The nanobody covers a patch on one side of a lipocalin-like domain from Bacteroidales, where neighboring strands meet the loops beside them. The patch is mixed: an exposed phenylalanine offers a greasy, aromatic surface, aspartates bring negative charge, and stretches of bare backbone can take part in hydrogen bonds. All the structures and binding outcomes here are computed, so however plausible they look, none has been measured.

Target, a lipocalin-like domain-containing protein: MKRIKTILLLSLCALLSACNKPATEEEPYLEINRNNISGVWELSQWNGNDLAEGSYFHINLVRNDGTFTILQNLDAFPESPREITGRYDLVQDDVLGTVISGLYDHDSGFWAHDYVISKLTASSMVWTAVDDPDFVQLFKRIDVSEFGKE

Starting nanobody: QVQLVESGGGLVQAGGSLRLSCAASGALSSFRAMTWFRQAPGKEREFVAAVGISPSLTTYLPSVKGRFTISRDNAKNTVYLQMSSLKPEDTAVYYCGGPRTSSSGDYVLPDYWGQGTQVTVSS

Modelled complex:
């Protein structure tokens, strides 16, 4: 019995490693709600492209108040403010699913797009612009200690 | 093409109330944020209130906050502005229109506005 366990471990590594390794554990999809999207997220990809080297865009979604804080250094924004704040909310749409929208504090203007949230996991989510399905943003969850850091 | 028709204006005494309506010719659920503006004679058009696709996302001109309430009913394709505690300085033509966005110019529906509805508040 003791030698059989040792032989099985070696044989399992040699014979079943390729067969069992492709079964990588995927994170389960979560219900899209304020609780599950709360916390700090980094924009990882924009329309399938990585951000320029040294660029960052982080958003903190606060559940209780429905508020957001963006910390970013992207040159694509006019005035390029490092900190942008406002309010967000989620809307359930029978056709689109869960839509997130936001309102900036600094000028009482709405975000340029509303977004359908999809593929939410413990570590990632996808935002797709309602009015442009090719405008897709991939967010990755990060620790609060990384908020505002390159 | 989307058309917007404002109604519900009129003459009212100071302290009175009016409810403005903005009827859309298309499905209002396909519109993003909706906005009320006003313009008094000889003055620039002034932002009054906006409501997002979520009815909980509202913003107001500071001088009307607490007196005016914006809302939307997507089933009726209508946006409302409930005005109360009206003052003579609220006298203006009121317009509804598409979203007010900040940033580098991504207004989704920038070229449609209603004809306006006159609100006159007598002292």
């Amino acid at each position: 019995m003791k030698r059989i366990k040792t032989i099985l471990l070696l044989s399992l590594c040699a014979l079943l490693s390729a067969c069992n390794k492709p079964a990588t554990e995927e994170e389960p999809y979560l219900e899209i709600n304020r609780n599950n999207i709360s916390g700090v997220w980094e924009l990882s990809q924009w329309n399938g492209n990585d951000l320029a080297e040294g660029s960052y865009f982080h958003i903190n979604l606060v559940r209780n108040d429905g508020t957001f804080t963006i910390l970013q250094n992207l040159d694509a924004f006019p005035e390029s403010p490092r900190e942008i704040t406002g309010r967000y909310d989620l809307v359930q749409d029978d056709v689109l699913g869960t839509v997130i929208s936001g309102l900036y504090d600094h000028d009482s203007g709405f975000w340029a797009h509303d977004y359908v949230i999809s593929k939410l996991t413990a570590s990632s989510m996808v935002w797709t612009a309602v009015d442009d399905p090719d405008f897709v943003q991939l967010f990755k969850r990060i620790d609060v200690s990384e908020f505002g850091k390159e | 093409q989307v058309q917007l028709v404002e109604s519900g204006g009129g003459l009212v005494q100071a302290g009175g109330s009016l409810r403005l309506s903005c009827a859309a010719s298309g499905a209002l659920s396909s519109f993003r944020a909706m906005t009320w503006f006003r313009q008094a004679p000889g003055k620039e058009r002034e932002f009054v209130a906006a409501v997002g696709i979520s009815p909980s996302l509202t913003t107001y001109l500071p001088s009307v906050k607490g007196r005016f309430t914006i809302s939307r009913d997507n089933a009726k394709n209508t946006v409302y502005l409930q005005m109360s505690s009206l003052k003579p300085e609220d006298t203006a033509v009121y317009y509804c229109g598409g979203p007010r966005t900040s940033s580098s110019g991504d207004y989704v529906l920038p070229d449609y506005w209603g004809q306006g509805t006159q609100v006159t508040v007598s002292s």

Numbering simply counts along each chain as shown, not by an antibody scheme. In the starting model, the binder's second loop lies along the target's strands. Its Leu57 nestles among target residues Arg87, Tyr88, Asp89, Ser101, Gly102 and Phe110, while its Ser54 and Ser56 hydrogen-bond target Asp89. The first and third loops reach the target's loops around Phe110 and Ala112. Each design below changes two residues of the current best, called the parent.

Would the A50Y+G52S variant outcompete the parent for the target? No, plausibly it would lose, and the predicted gap is large. Both positions are in the second loop, where the parent's Ala50 and Gly52 only graze target Phe110. With the swaps in place, the model settles on no trustworthy placement, so there are no new contacts to read. Tyrosine's bulk at a snug spot is a likely culprit, but the pair was tried together. The parent stays.

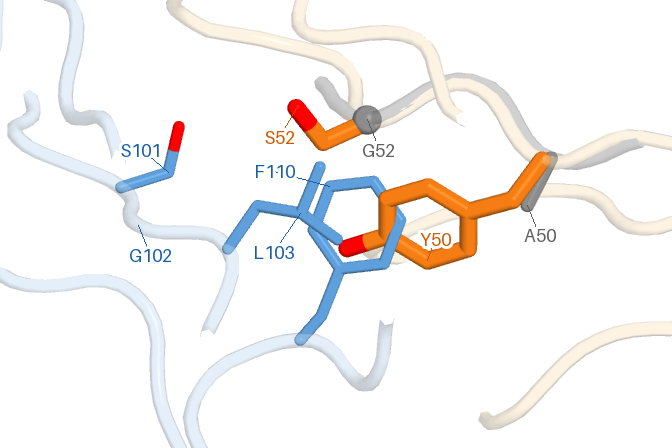
A50Y and G52S laid onto the earlier design's pose, old side chains gray, new ones orange, and target residues Ser101, Gly102, Leu103 and Phe110 blue. The close-ups each come from a single predicted structure, whose polar contacts are dashed; the text follows the consensus of the predictions, so the two can differ.

Real talk: is T58N+D106L good or bad news for binding? Neutral news; predicted binding is about the same. Thr58, in the second loop, uses its backbone to hydrogen-bond target Arg87, and Asn58 does too. That probably explains why the side chain can change here. In the third loop, Asp106 has no lasting contact with the target, and Leu106 merely grazes target Asp107. The parent is kept.

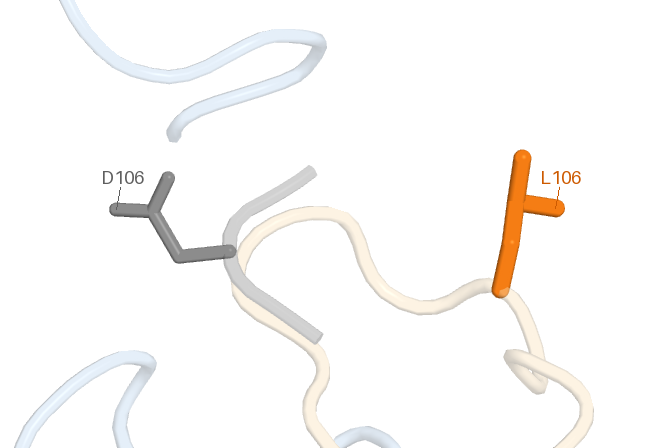
D106L, with the old binder laid onto the new pose; no target residue is close enough to be drawn.

For a report that needs a short answer: what is the expected effect of A50L+S103I on binding? Expected to diminish it, by a large margin. Leu50 gains a firm contact with target Phe110, yet the whole binder moves. Ile53 picks up target Ser101, while Leu57 loses Gly102 and Ser102 loses its hydrogen bond to Asp107. Position 103, in the third loop, has no lasting contact before or after. Leucine's extra size may be what pushes the binder out of place. The parent stands.

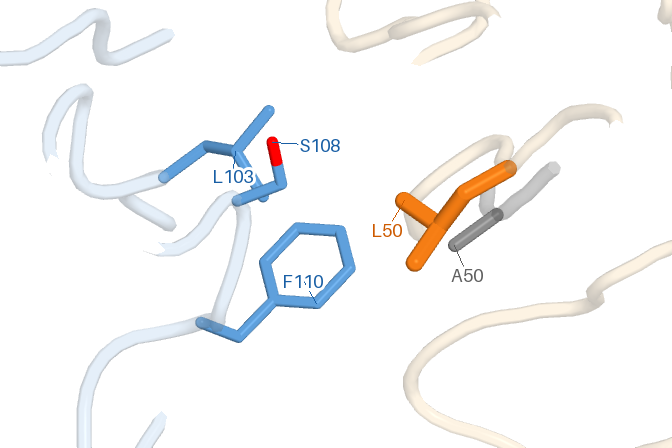
A50L, with target residues Leu103, Ser108 and Phe110.

How does S54K+R100Q change affinity for the target? It probably lowers it, and greatly. The parent's Ser54, in the second loop, touches and hydrogen-bonds target Asp89; Arg100, in the third, pairs backbone to backbone with target Phe110. The variant has no reliable modelled placement. Lysine's positive charge might have been expected to suit Asp89, so charge alone doesn't explain the loss, and the two swaps can't be told apart. Neither is carried forward.

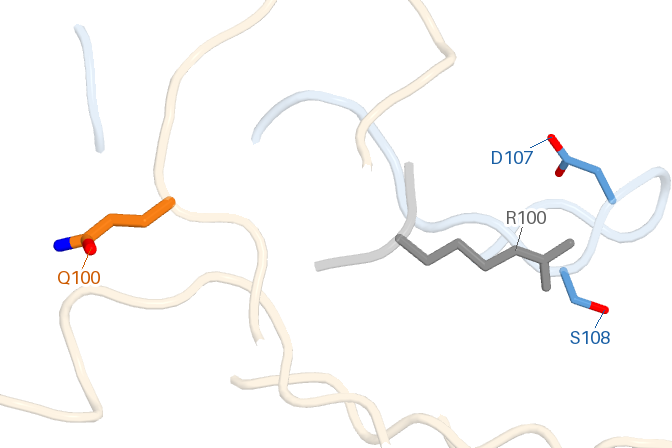
R100Q laid onto the earlier design's pose, with target residues Asp107 and Ser108.

Relative to the parent, is the G52R+T58L variant a tighter or a looser binder? Looser, and the prediction puts it far behind. Gly52 only skims target Phe110, while Thr58 holds Arg87 through its backbone. Once again the model offers no dependable pose. Arginine is long and charged where glycine has no side chain at all, so crowding is a fair guess, though T58L may share the blame. The parent remains.

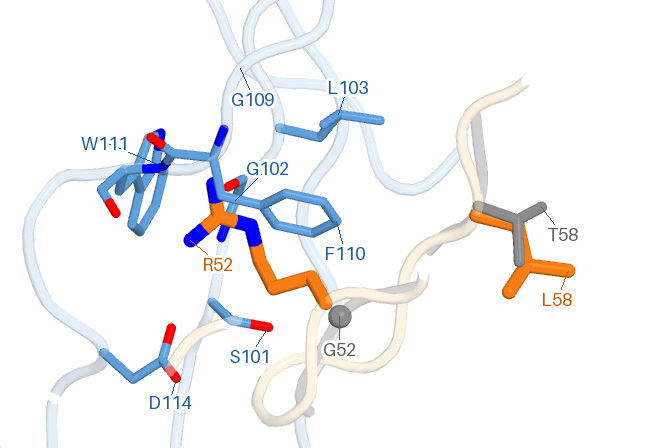
G52R and T58L laid onto the earlier design's pose, with target residues Ser101, Gly102, Leu103, Gly109, Phe110, Trp111 and Asp114.

In which direction does R32S+D106N push binding? Nowhere much; the prediction stays put. In the first loop, Arg32 reaches the backbone of target Ala112 with a side-chain hydrogen bond. Ser32 is shorter and makes no lasting contact. Position 106 has none with either residue. The lost bond therefore seems to be worth little here. The parent is unchanged.

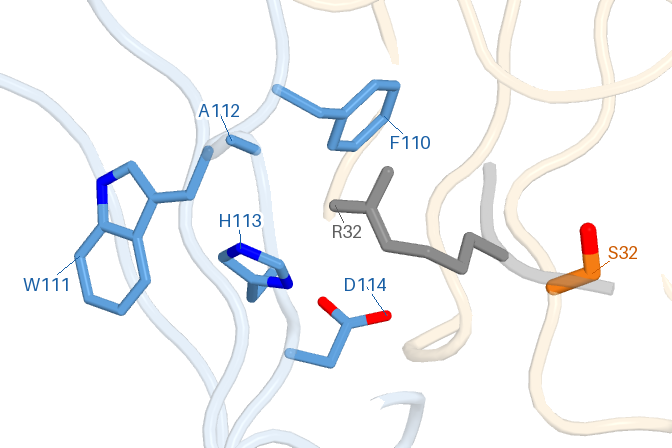
R32S, with target residues Phe110, Trp111, Ala112, His113 and Asp114.

Would the A33V+V108L variant outcompete the parent? Yes, plausibly it would: predicted binding is better. Position 33, in the first loop, rests against target Phe110 both before and after, while position 108, in the third, makes no lasting contact either way. Valine's larger greasy side chain probably suits the phenylalanine. The binder also shifts: Ile53 gains Val99 and Ser101, and Ser56 gains a backbone hydrogen bond to Arg87, while Thr59 loses its packing against Ser108 and Ser102 its hydrogen bond to Asp107. Both swaps are carried forward in a new parent.

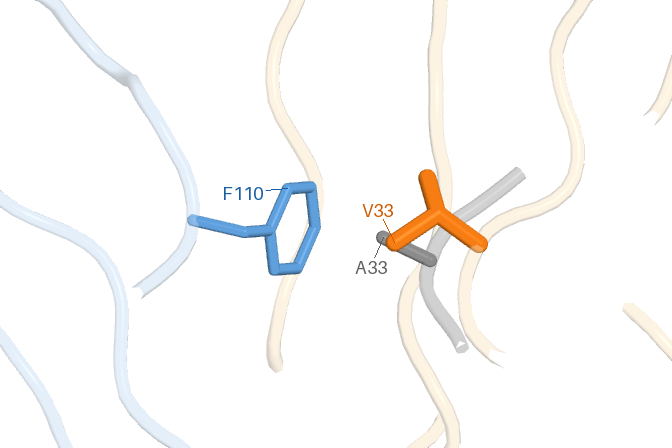
A33V, with target residue Phe110.

Real talk: is T58P+Y107N good or bad news for binding? Bad news; predicted binding suffers. Pro58 loses the backbone hydrogen bond to target Arg87 and just grazes Leu103. In the third loop, Tyr107 had lain against target Phe110 and hydrogen-bonded the backbone of Ser108; Asn107 does neither. Leu57 also loses Phe110, though Arg32 gains His113. Asparagine is smaller and not aromatic, which may suit Phe110 less well, but the proline could matter as much. The parent holds.

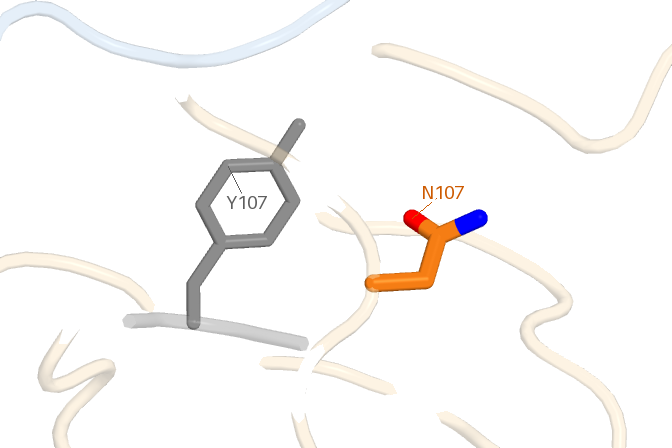
Y107N, with the old binder laid onto the new pose; no target residue is close enough to be drawn.

For another short answer: what is the expected effect of S102G+D106N on binding? Expected to have almost none. Both are in the third loop. In the current parent, Ser102 only skims target Asp131, and Gly102 does little more, skimming Ala112 and Asp131. Position 106 still has no lasting contact. With so little touching at either site, there was probably little to lose. The parent stays as it is.

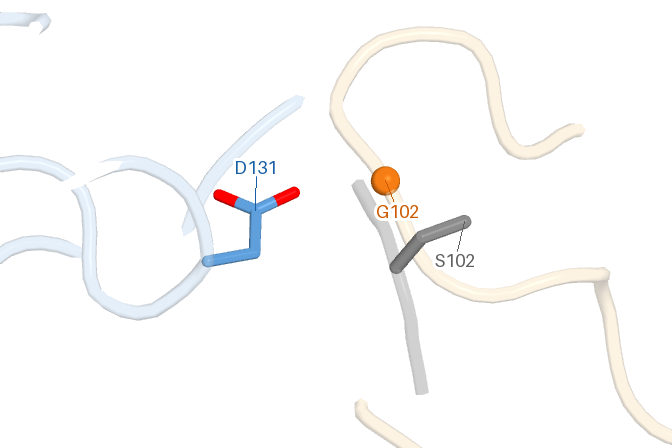
S102G, with target residue Asp131.

How does R32Y+S56D change affinity? It probably leaves it unchanged. The parent's Arg32 now forms a salt bridge with target Asp114 and hydrogen-bonds the backbone of Trp111 and Ala112; Tyr32 only skims Asp114. Ser56 gives up its bonds to Arg87 and Asp89, and Asp56 puts a negative charge near negative Asp89, which should be unfavorable. Tyr107 loses its hydrogen bond to Ser108. New contacts from Leu57 to Leu103 and Thr59 to Ser108 may offset some of this, but the contacts don't fully explain the tie. The parent is kept.

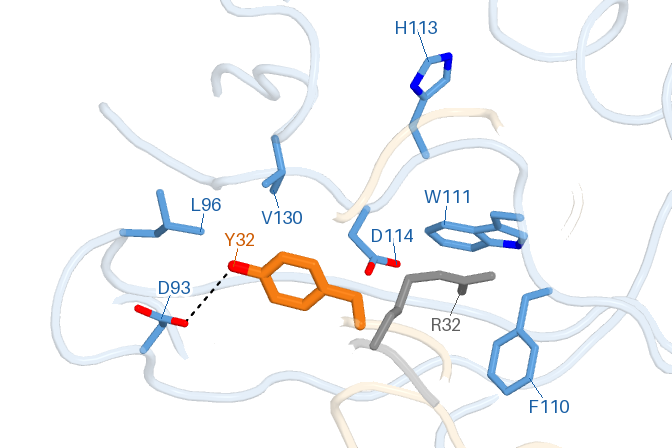
R32Y, with target residues Asp93, Leu96, Phe110, Trp111, His113, Asp114 and Val130.

Relative to the parent, is I53Y+T58S tighter or looser? Neither; the predicted affinities match. Ile53, in the second loop, sits against target Val91, Val99, Ser101 and Asp114. Tyr53 keeps the two valines and adds a hydrogen bond to Asp93. Ser58 retains the backbone bond to Arg87. Thr59 gains Ser108 as Leu57 loses Phe110. Tyrosine is both greasy and polar, which probably lets it replace one set of contacts with another. Neither swap is adopted.

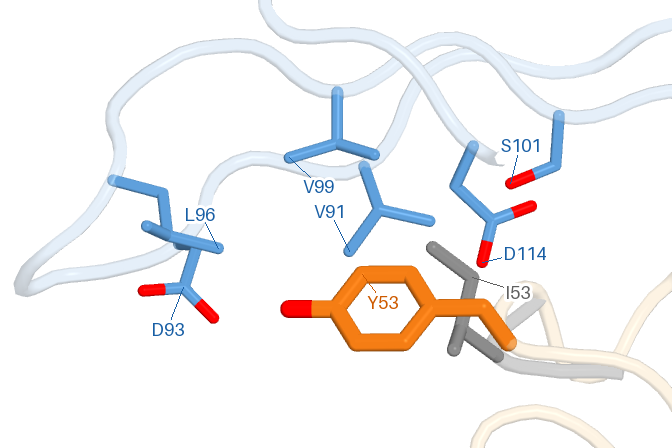
I53Y, with target residues Val91, Asp93, Leu96, Val99, Ser101 and Asp114.

In which direction does V33A+S103A push binding? Downward, and far, by prediction. Ala33 still meets target Phe110, but with a smaller side chain. Ala103 loses the backbone hydrogen bond that Ser103 makes to Asp131. The binder shifts, and contacts from Ile53 to Asp114, Ser56 to Arg87 and Tyr107 to Ser108 disappear, while Thr59 gains Ser108. The loss of greasy bulk at 33 is a reasonable suspect, though this pair alone can't prove it. Val33 stays in the parent.

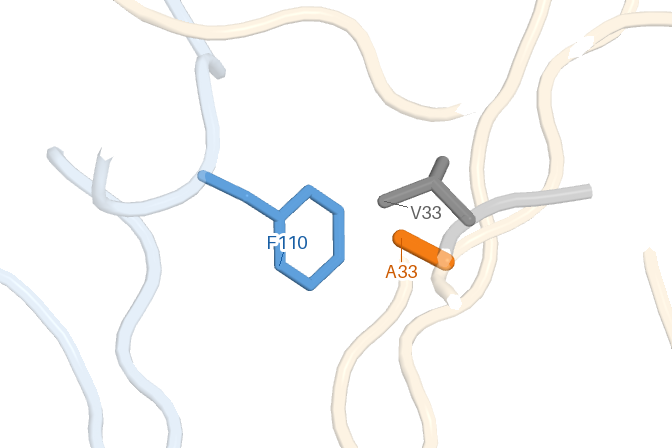
V33A, with target residue Phe110.

Would the R32S+S56G variant outcompete the parent? No, plausibly it would lose heavily. Ser32 gives up the salt bridge and only skims target Asp114. Gly56 loses the hydrogen bonds to Arg87 and Asp89, Ile53 loses Ser101, and Tyr107 loses its bond to Ser108. R32S was neutral in an earlier pairing, so suspicion falls on S56G. Glycine's flexibility may loosen the loop, though that is only an inference. The parent is retained.

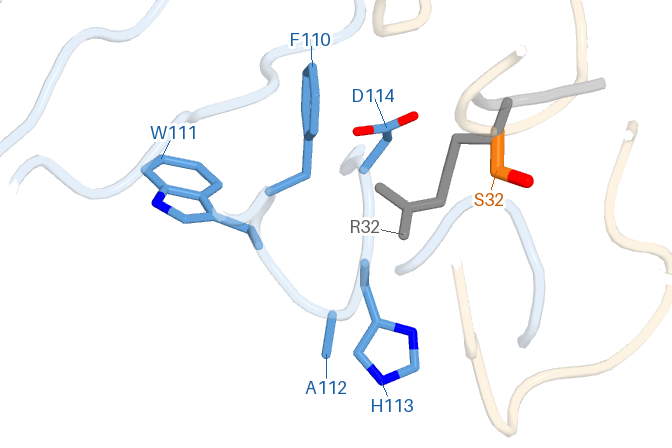
R32S, with target residues Phe110, Trp111, Ala112, His113 and Asp114.

Real talk: is I53F+S103H good or bad news for binding? Neutral news; the prediction hardly moves. Phe53 keeps target Val91 and Val99 but not Ser101 or Asp114, and Leu57 loses Tyr88. His103 lacks the backbone bond to Asp131, so that bond looks expendable, at least in this pairing. Phenylalanine is greasy like isoleucine, which probably suits the two valines. The parent carries on.

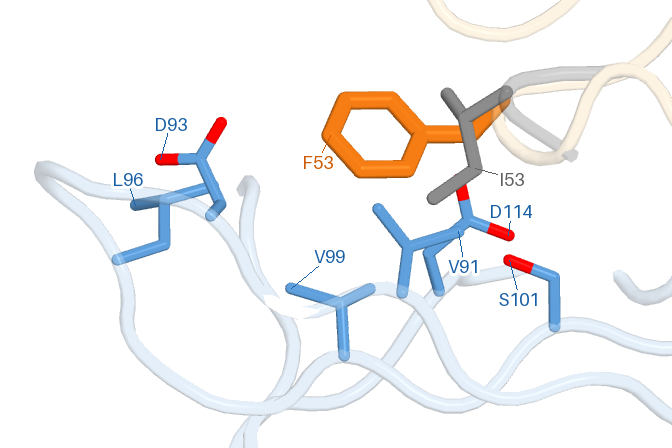
I53F, with target residues Val91, Asp93, Leu96, Val99, Ser101 and Asp114.

One more short answer: what is the expected effect of R32S+S102G on binding? Expected to enhance it. That is hard to read from the contacts: Ser32 gives up the salt bridge to target Asp114, and Ile53 loses Val91, Ser101 and Asp114. Gly102 only skims Val130 and Asp131. Thr59, however, gains Ser108 and Phe110. Each swap was neutral in an earlier pairing, so the benefit can't be assigned to either. Both join the parent.

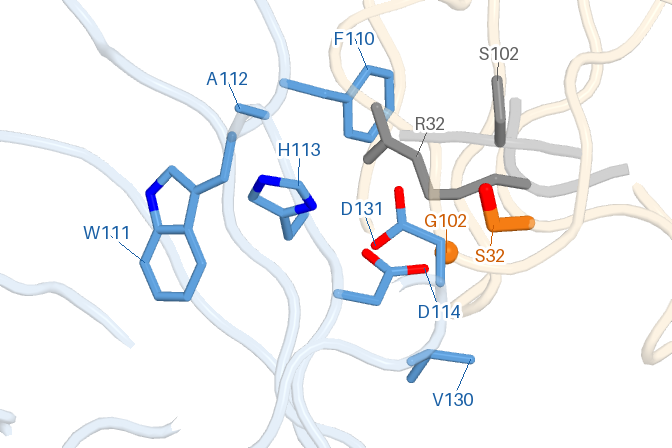
R32S and S102G, with target residues Phe110, Trp111, Ala112, His113, Asp114, Val130 and Asp131.

How does T59V+G102N change affinity? It probably lowers it, by a lot. Val59 keeps its contacts with target Leu103, Ser108 and Phe110 but loses the side-chain hydrogen bond to the backbone of Ser108, because valine has no hydroxyl. Asn102 makes no lasting contact, while Tyr107 gains a bond to Ser108. The missing hydroxyl is a plausible cause, but G102N may contribute. The parent stands.

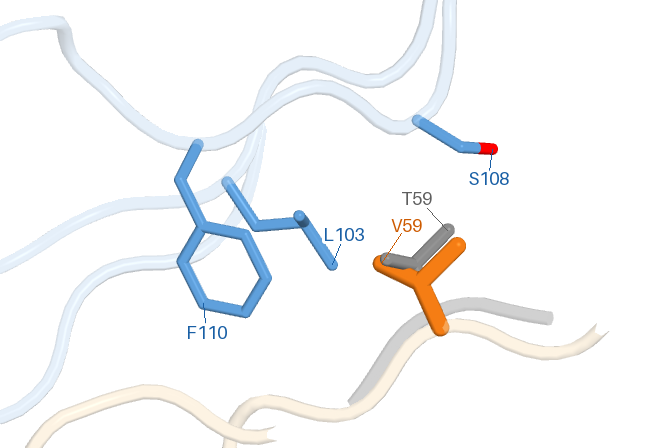
T59V, with target residues Leu103, Ser108 and Phe110.

The best design overall is therefore the starting nanobody with A33V, V108L, R32S and S102G, and it is predicted to bind far better than the start.

Final nanobody: QVQLVESGGGLVQAGGSLRLSCAASGALSSFSVMTWFRQAPGKEREFVAAVGISPSLTTYLPSVKGRFTISRDNAKNTVYLQMSSLKPEDTAVYYCGGPRTGSSGDYLLPDYWGQGTQVTVSS

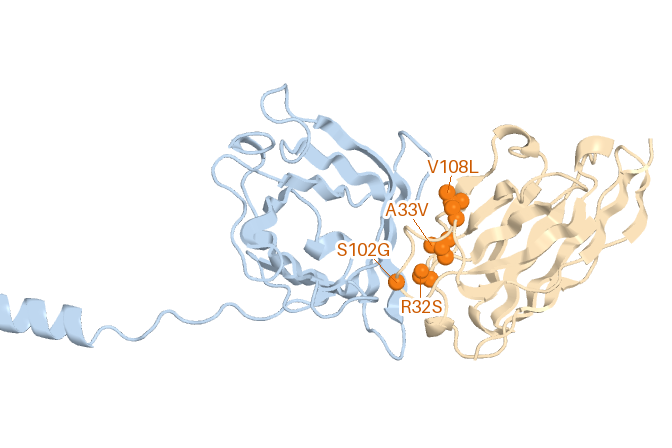
The whole final complex, target pale blue and binder pale orange, with the side chains that differ from the start as orange spheres.

What does this target want from a binder? The predictions favor a second loop that follows the strands closely. Leu57 fills the greasy center and was never varied. Ser54 and Ser56 serve Asp89 with small, polar side chains; glycine at 56 looks risky, while aspartate was tolerated in one pairing. Thr59 offers both a greasy face and a hydroxyl, and valine supplies only the first. At 58 the backbone bond to Arg87 seems to matter most: asparagine and serine keep it, while proline and leucine appeared in losing pairs.

Around Phe110, the predictions favor valine over alanine at 33 and support keeping Tyr107. Positions 50 and 52 are best left small, since every larger residue tried there came with a large loss, always in a pair. Position 53 accepts isoleucine, tyrosine or phenylalanine.

Elsewhere there is more freedom. Arg32's salt bridge looks dispensable, and position 106 tolerates change. Glycine at 102 is acceptable, but asparagine there is doubtful. The broader lesson is that a new contact is no guarantee: A50L gained one with Phe110 and still fell far behind.